# A minibinder on the loops and strands of a cysteine hydrolase

The binder covered two neighboring, loop-rich stretches and a pair of short strands on a cysteine hydrolase from Gammaproteobacteria. All structures and binding outcomes here were predicted in silico from a model's assessment of the interface, and none was measured.

Target: MSKTALIVIDVQESFKHAPYWDDTEFAGYAERQNKLISAARSKGWPVVFILHNAKSGVFSPESGYVRLMDFVDAREDDPVFNKWAHNAVLKTGLQEWLQEQGIEKIVVSGIRTEQCCESTTRLASDLGYKMEFVLDATLTFPMVHPLTGETVSPEQIRKHTALVLEKRFASIKFVEDYLVKS

Starting binder, with 69 residues and three helices: GLSKEALKELEEAKRRYKELQKIMPKDPNESFKDKKEYGRLMGEFQAAAFEEDYKAQLKALDKIEKLKK

The predicted pose of the binder on its target:
């Protein structure tokens, strides 16, 4: 059996204060994120949290918003790593921790689907980890396509992320895939 | 905490972007004079948002609002 960790990327108060924040999908996402955390704990998997930092703004340490969102079912002894780039692995302490724990498989969740979640998945796959990307345990927001002016929905973004990651960098998963059945 | 000036700029960007979202239809030609320029300027806004550059966000919004039909 591969030694597995759940990584919960950037589920932090900062996003609620960004201009692009859209809470349309948030309640459903929050429920699924916690179901995944609960499932990981029942399987004996460590649950690891990542916090994103920037030099200024609502992602800066001085903002007070670089902290887990209140809904997150975190424990005091869960590992937390801080990152200053899009990937969660390099120069954060996470890679060293994964090696120390003998982790071979990483289950990815968090915010944003196509940004830090995708970047981390691609890099960790290249480093040799088995990757599972839990598509419906990620969150993103609408974006306007810079070449067409068309609004691209979170659903369209998730479809594209799944398209480019599946069988090349990760196995695409859903929260239901981790739920125990009697 | 963020400075008083940064907080004011952030709140203005949030408010103006929310107003802009009300008129973002599937086809930007329904709301905006120039679809390609709108896309380019929204790209600037989104990049400025990723960089936490509130002044650049407001500057992009100024230009985008001028494209409204």
């Amino acid at each position: 059996m591969s030694k597995t960790a759940l990584i919960v990327i950037d589920v932090q108060e900062s996003f609620k204060h960004a201009p692009y924040w859209d809470d349309t999908e948030f309640a459903g996402y929050a429920e699924r994120q916690n179901k995944l955390i609960s499932a990981a704990r029942s399987k004996g998997w460590p649950v690891v949290f990542i916090l994103h930092n920037a030099k200024s703004g609502v992602f800066s340490p001085e903002s007070g918003y670089v902290r887990l969102m209140d809904f997150v079912d975190a424990r005091e002894d869960d590992p937390v790593f801080n990152k200053w780039a899009h990937n969660a692995v390099l120069k954060t302490g996470l890679q060293e921790w994964l090696q120390e724990q003998g982790i071979e498989k990483i289950v990815v969740s968090g915010i944003r689907t196509e940004q830090c979640c995708e970047s981390t998945t691609r890099l960790a796959s290249d480093l040799g980890y088995k990757m599972e990307f839990v598509l419906d345990a990620t969150l993103t927001f609408p974006m306007v396509h810079p070449l067409t002016g068309e609004t691209v929905s979170p659903e369209q973004i998730r479809k594209h992320t799944a398209l480019v990651l599946e069988k090349r960098f990760a196995s695409i998963k859903f929260v239901e895939d981790y739920l125990v059945k009697s | 905490g963020l400075s008083k000036e940064a907080l004011k700029e952030l709140e203005e960007a949030k408010r103006r972007y929310k107003e802009l979202q009300k008129i973002m239809p599937k086809d930007p030609n329904e709301s905006f004079k120039d679809k390609k320029e709108y896309g380019r300027l929204m790209g600037e806004f989104q990049a400025a948002a990723f960089e936490e550059d509130y002044k650049a966000q407001l500057k992009a919004l100024d230009k985008i609002e001028k494209l409204k039909k």

Each trial made replacements in the running best and was compared with it.

## Helix 2 and the binder's loops

Trial 1 made G39A in helix 2, where glycine grazed target V144, H145, P146 and G149. The calculation showed no real preference, so the running best stayed. Alanine packed on target P146 and L147, but binder K35 lost its salt bridge and R40 its backbone hydrogen bond, perhaps cancelling the gain.

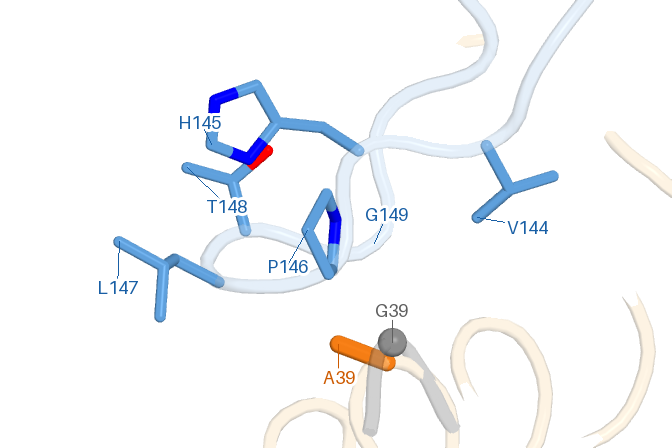
G39A near target V144 to G149, with the old side chain gray, the new one orange and the target's residues blue. Here and below, any dashes link polar atoms that lie close in one sampled model; only those that persist from model to model count as bonds in the text.

Trial 2 paired G39V with Y54L, replacing a helix 3 tyrosine that lay on target G57 and hydrogen-bonded to the V58 backbone. The pair was strongly disfavored by the calculation. Valine touched target P146, while leucine, which lacks a hydroxyl, found no steady partner. Either could have been responsible.

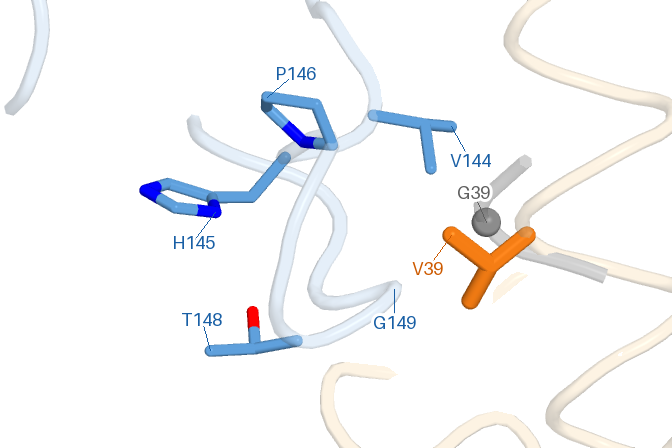
G39V beside target V144, H145, P146, T148 and G149.

Trial 3 combined K35E and K36R in helix 2. K35 had packed on target T148 and formed a salt bridge with E150, while K36 skimmed P146 and L147. By the model, this variant was less likely to bind. Both new residues made only glancing contact, and placing an acid near target E150 was a plausible cost.

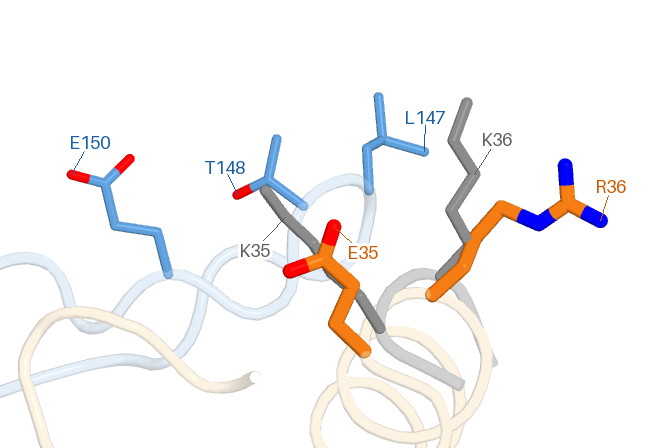
K35E and K36R near target L147, T148 and E150.

In trial 4, L2A and E52L changed two loop residues. L2 had rested on target G57 and S63, and E52 on S56 and G57, with a hydrogen bond to the V58 backbone. The pair was predicted to destabilize the complex severely. The binder could not be placed reliably, leaving the cause unresolved.

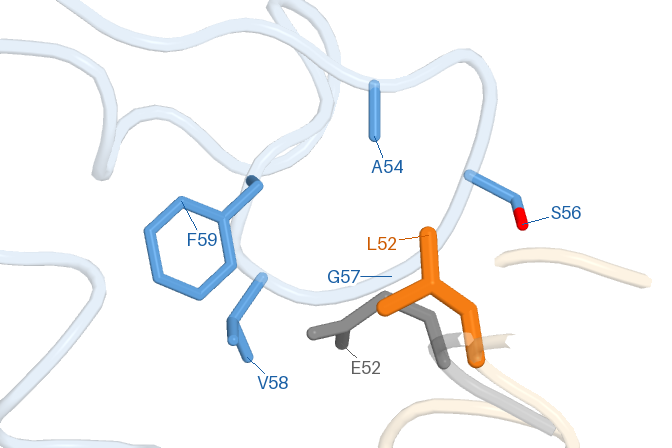
E52L near target A54 and S56 to F59.

Trial 5 again used G39V, now with F50Q, where phenylalanine had packed on target Q115 and M143. The calculation heavily disfavored the combination. Glutamine made no lasting contact, and binder K35 and Y38 lost interactions, as in trial 2. That shared pattern suggested valine crowded the target's P146 loop, though it was never tested alone.

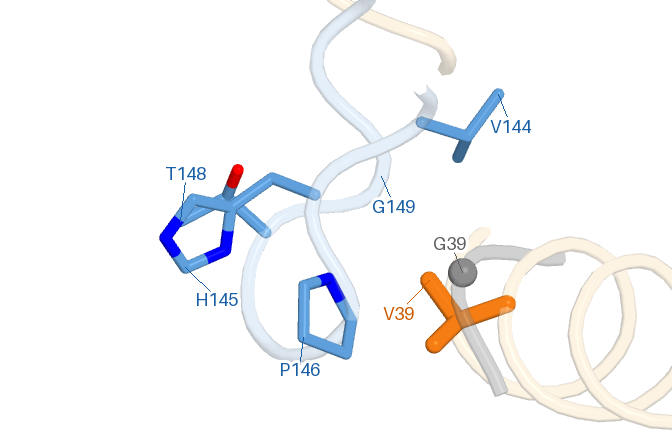
G39V against target V144, H145, P146, T148 and G149.

## Helix 1, the N-terminus and the target's M143–V144 strand

Trial 6 introduced A6E and Q21R at helix 1 positions with no steady target contact. The variant was more likely to bind, by the model, and became the running best. E6 hydrogen-bonded to the backbone of target G57, and R21 to that of target W21, although binder E52 lost its own backbone bond. Long polar side chains apparently reached unused partners, but their contributions were not separated.

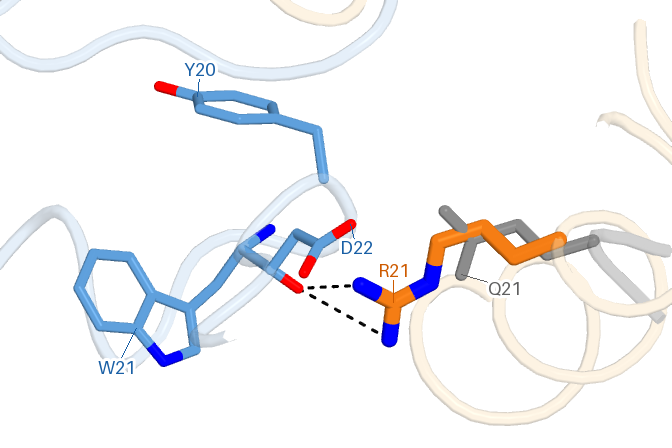
Q21R beside target Y20, W21 and D22.

Trial 7 tested Q46E in helix 2, where glutamine packed on target M143 and hydrogen-bonded to the V144 backbone. The model rated binding far less likely. Glutamate held no steady contact. A carboxylate cannot donate a hydrogen bond as an amide can, and is costly to bury, which may explain the loss.

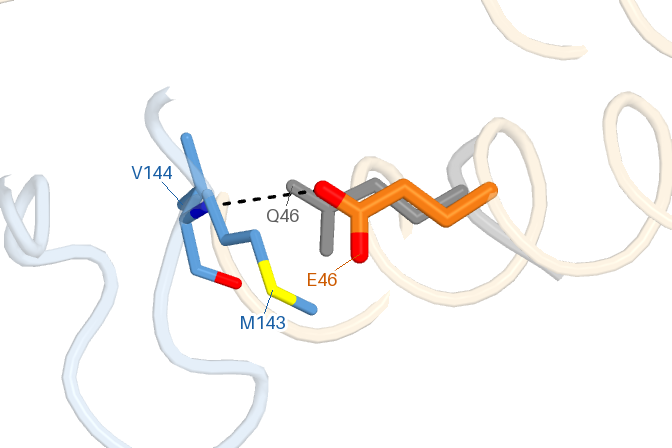
Q46E beside target M143 and V144.

Trial 8 made L2I, replacing the leucine on target G57 and S63. It was disfavored by the calculation. Isoleucine kept those partners and added target V58, but binder E6, L10 and A13 lost contacts. Its branching closer to the backbone may have nudged helix 1 away.

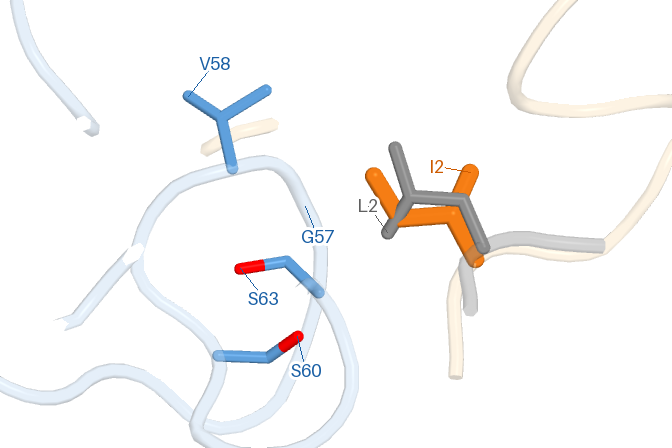
L2I near target G57, V58, S60 and S63.

Trial 9 joined L10E, at a helix 1 leucine lying on target P19 and V58, with Q46N, at the glutamine bonded to target V144. A large destabilization of the complex was predicted. No trustworthy binding arrangement emerged. Charge on a nonpolar patch and a shorter amide were both plausible causes.

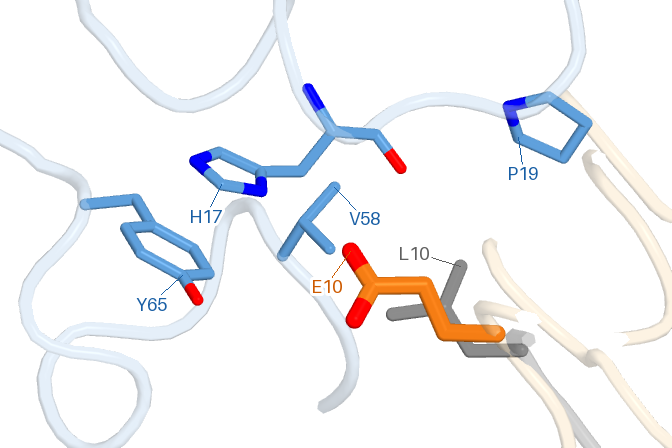
L10E near target H17, P19, V58 and Y65.

Trial 10 changed that leucine alone, with L10T. By the model, the binder became much less likely to bind. Threonine only brushed target H17 and V58, and binder Y17 and F45 moved onto target P19. A short, polar side chain probably could not bridge target P19 and V58.

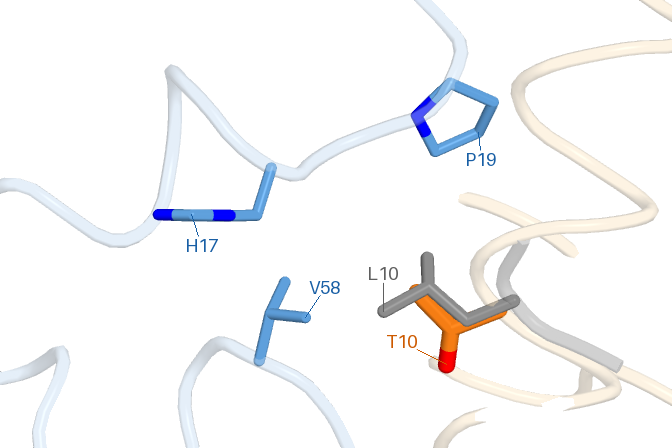
L10T near target H17, P19 and V58.

Trial 11 made M42I in helix 2, where methionine packed on target V144. The calculation strongly disfavored it. With no dependable placement, contacts could not explain why, though stiff, branched isoleucine may have fitted poorly where flexible methionine had reached.

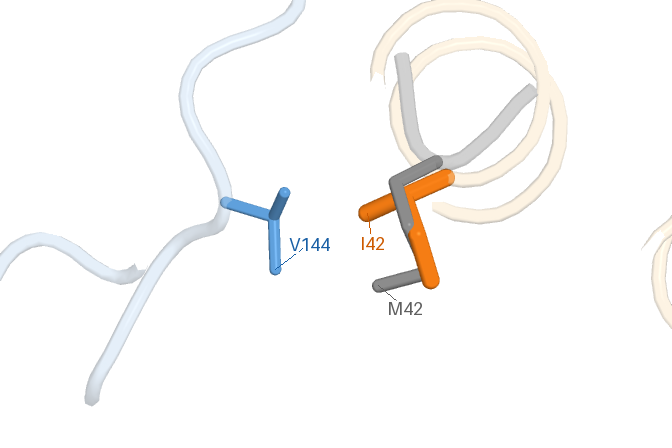
M42I beside target V144.

## The edges of the interface and the target's P19–V58 patch

Trial 12 made F50G, removing the helix 2 ring that lay on target Q115 and M143. This was predicted to stabilize the complex and was carried forward. Glycine had no steady contact, while binder K14 regained target H17. The contacts did not really explain the gain, although the ring may have hindered seating. This also cast more suspicion on G39V in trial 5.

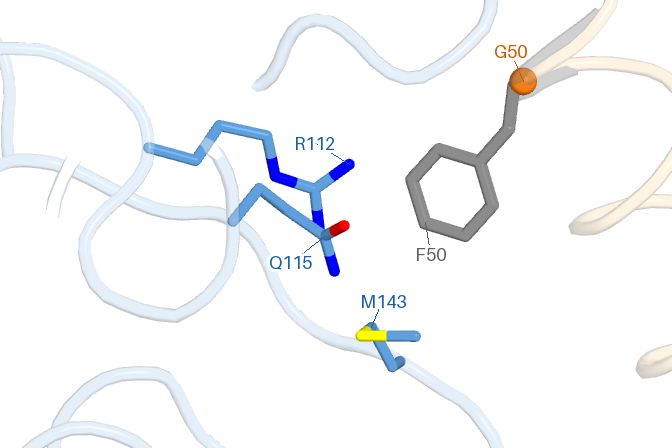
F50G near target R112, Q115 and M143.

Trial 13 tested P28L in the loop after helix 1, where proline by then only grazed target G149. Binding was far less likely, by the model. Leucine skimmed target G149 and T151, while binder M24 lost its packing on target V144 and its backbone bond with T151. Proline's rigidity had probably held this segment in position.

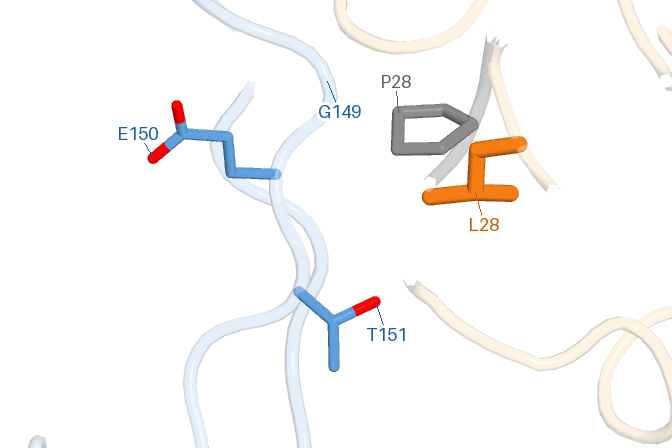
P28L near target G149, E150 and T151.

Trial 14 combined E6K and L10F, replacing the hydrogen-bond partner of target G57 and the leucine on target P19 and V58. The pair was sharply disfavored by the calculation. The binder's position became uncertain, so charge reversal and excess bulk could not be told apart.

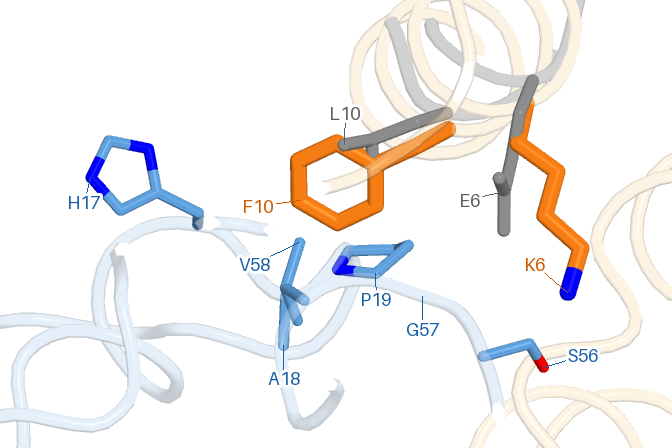
L10F and E6K, laid onto the earlier design's pose, near target H17 to P19 and S56 to V58.

Trial 15 enlarged two helix 2 residues with Y38W and A49V. Y38 had lain on target V144 and G149, and A49 on target Y20. The model judged the variant less likely to bind. Tryptophan added a hydrogen bond to the target G149 backbone and valine reached target P19, yet binder E6, L10 and A13 lost contacts. The added bulk may have displaced helix 1.

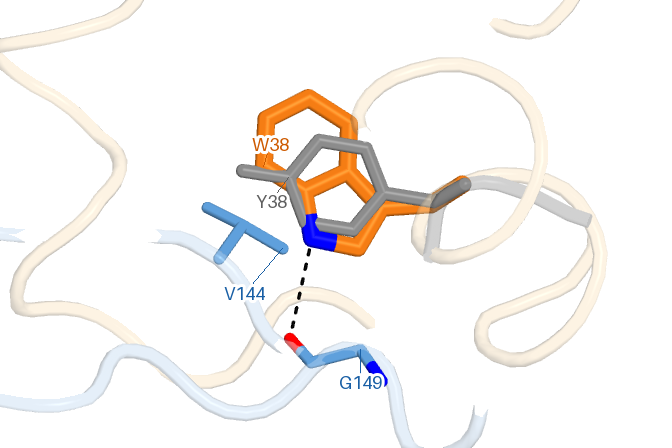
Y38W beside target V144 and G149.

Trial 16 paired E6D, shortening the residue bonded to target G57, with K36M, at the lysine skimming target P146 and L147. Together they were predicted to destabilize the complex greatly. No credible arrangement was found. Aspartate may have fallen short of its partner, but methionine's part was unknown.

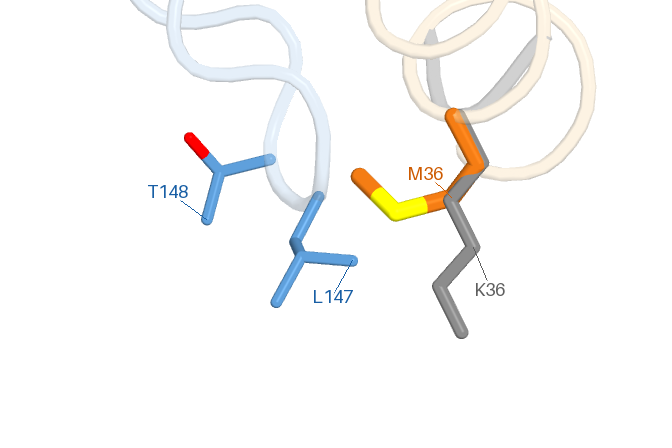
K36M near target L147 and T148.

Trial 17 made G1Y and L10V. G1 had shared a backbone hydrogen bond with target E62, and L10 had spanned target P19 and V58. The calculation disfavored the pair. Tyrosine kept the backbone bond, while valine touched only target V58, suggesting again that position 10 needed leucine's reach.

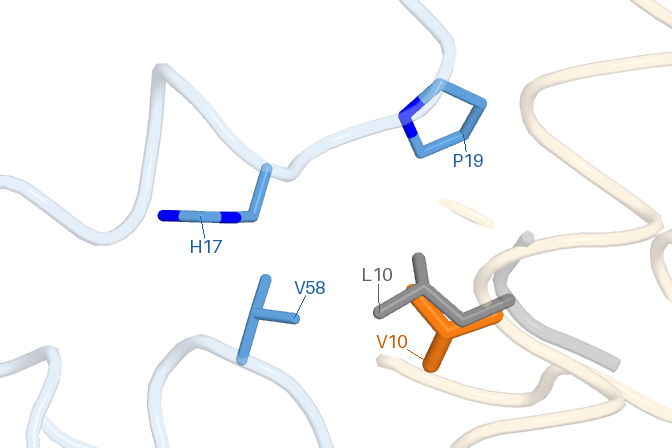
L10V near target H17, P19 and V58.

## The whole interface

The best design came from trial 12 and carried A6E, Q21R and F50G. By the model, it was far more likely to bind than the start, and its interface was predicted with confidence.

Final binder: GLSKEELKELEEAKRRYKELRKIMPKDPNESFKDKKEYGRLMGEFQAAAGEEDYKAQLKALDKIEKLKK

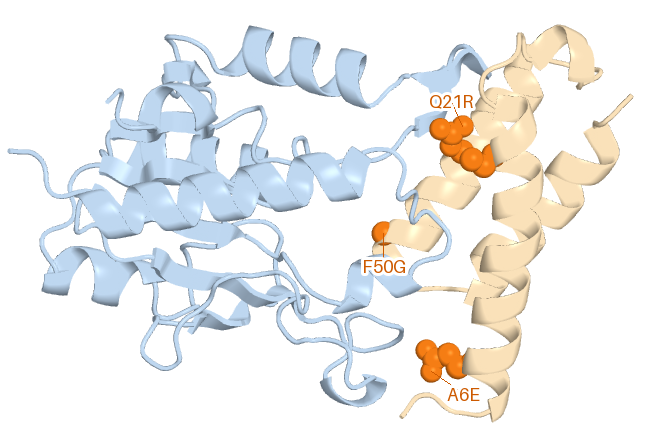
The final complex, with the target pale blue, the binder pale orange and side chains that differ from the start as orange spheres.

The predictions favored a binder with well-fitted nonpolar side chains: L10 across target P19 and V58, L2 on target G57 and S63, and M42 on target V144. They also favored an amide at binder position 46 for the target V144 backbone, proline at 28 to shape the loop, and glycine over phenylalanine at 50.

Evidence from paired replacements was less certain. It supported binder E6 for the target G57 backbone, R21 (which finally formed a salt bridge with target D22 and packed on P142), K35 opposite target E150, and Y54 for the target V58 backbone. Position 39 tolerated glycine or alanine.

The calculation disfavored a charge at binder position 46, shorter or polar residues at 10, and isoleucine at 2 or 42. Extra contacts from a bulkier side chain brought no predicted benefit when helix 1 lost its own.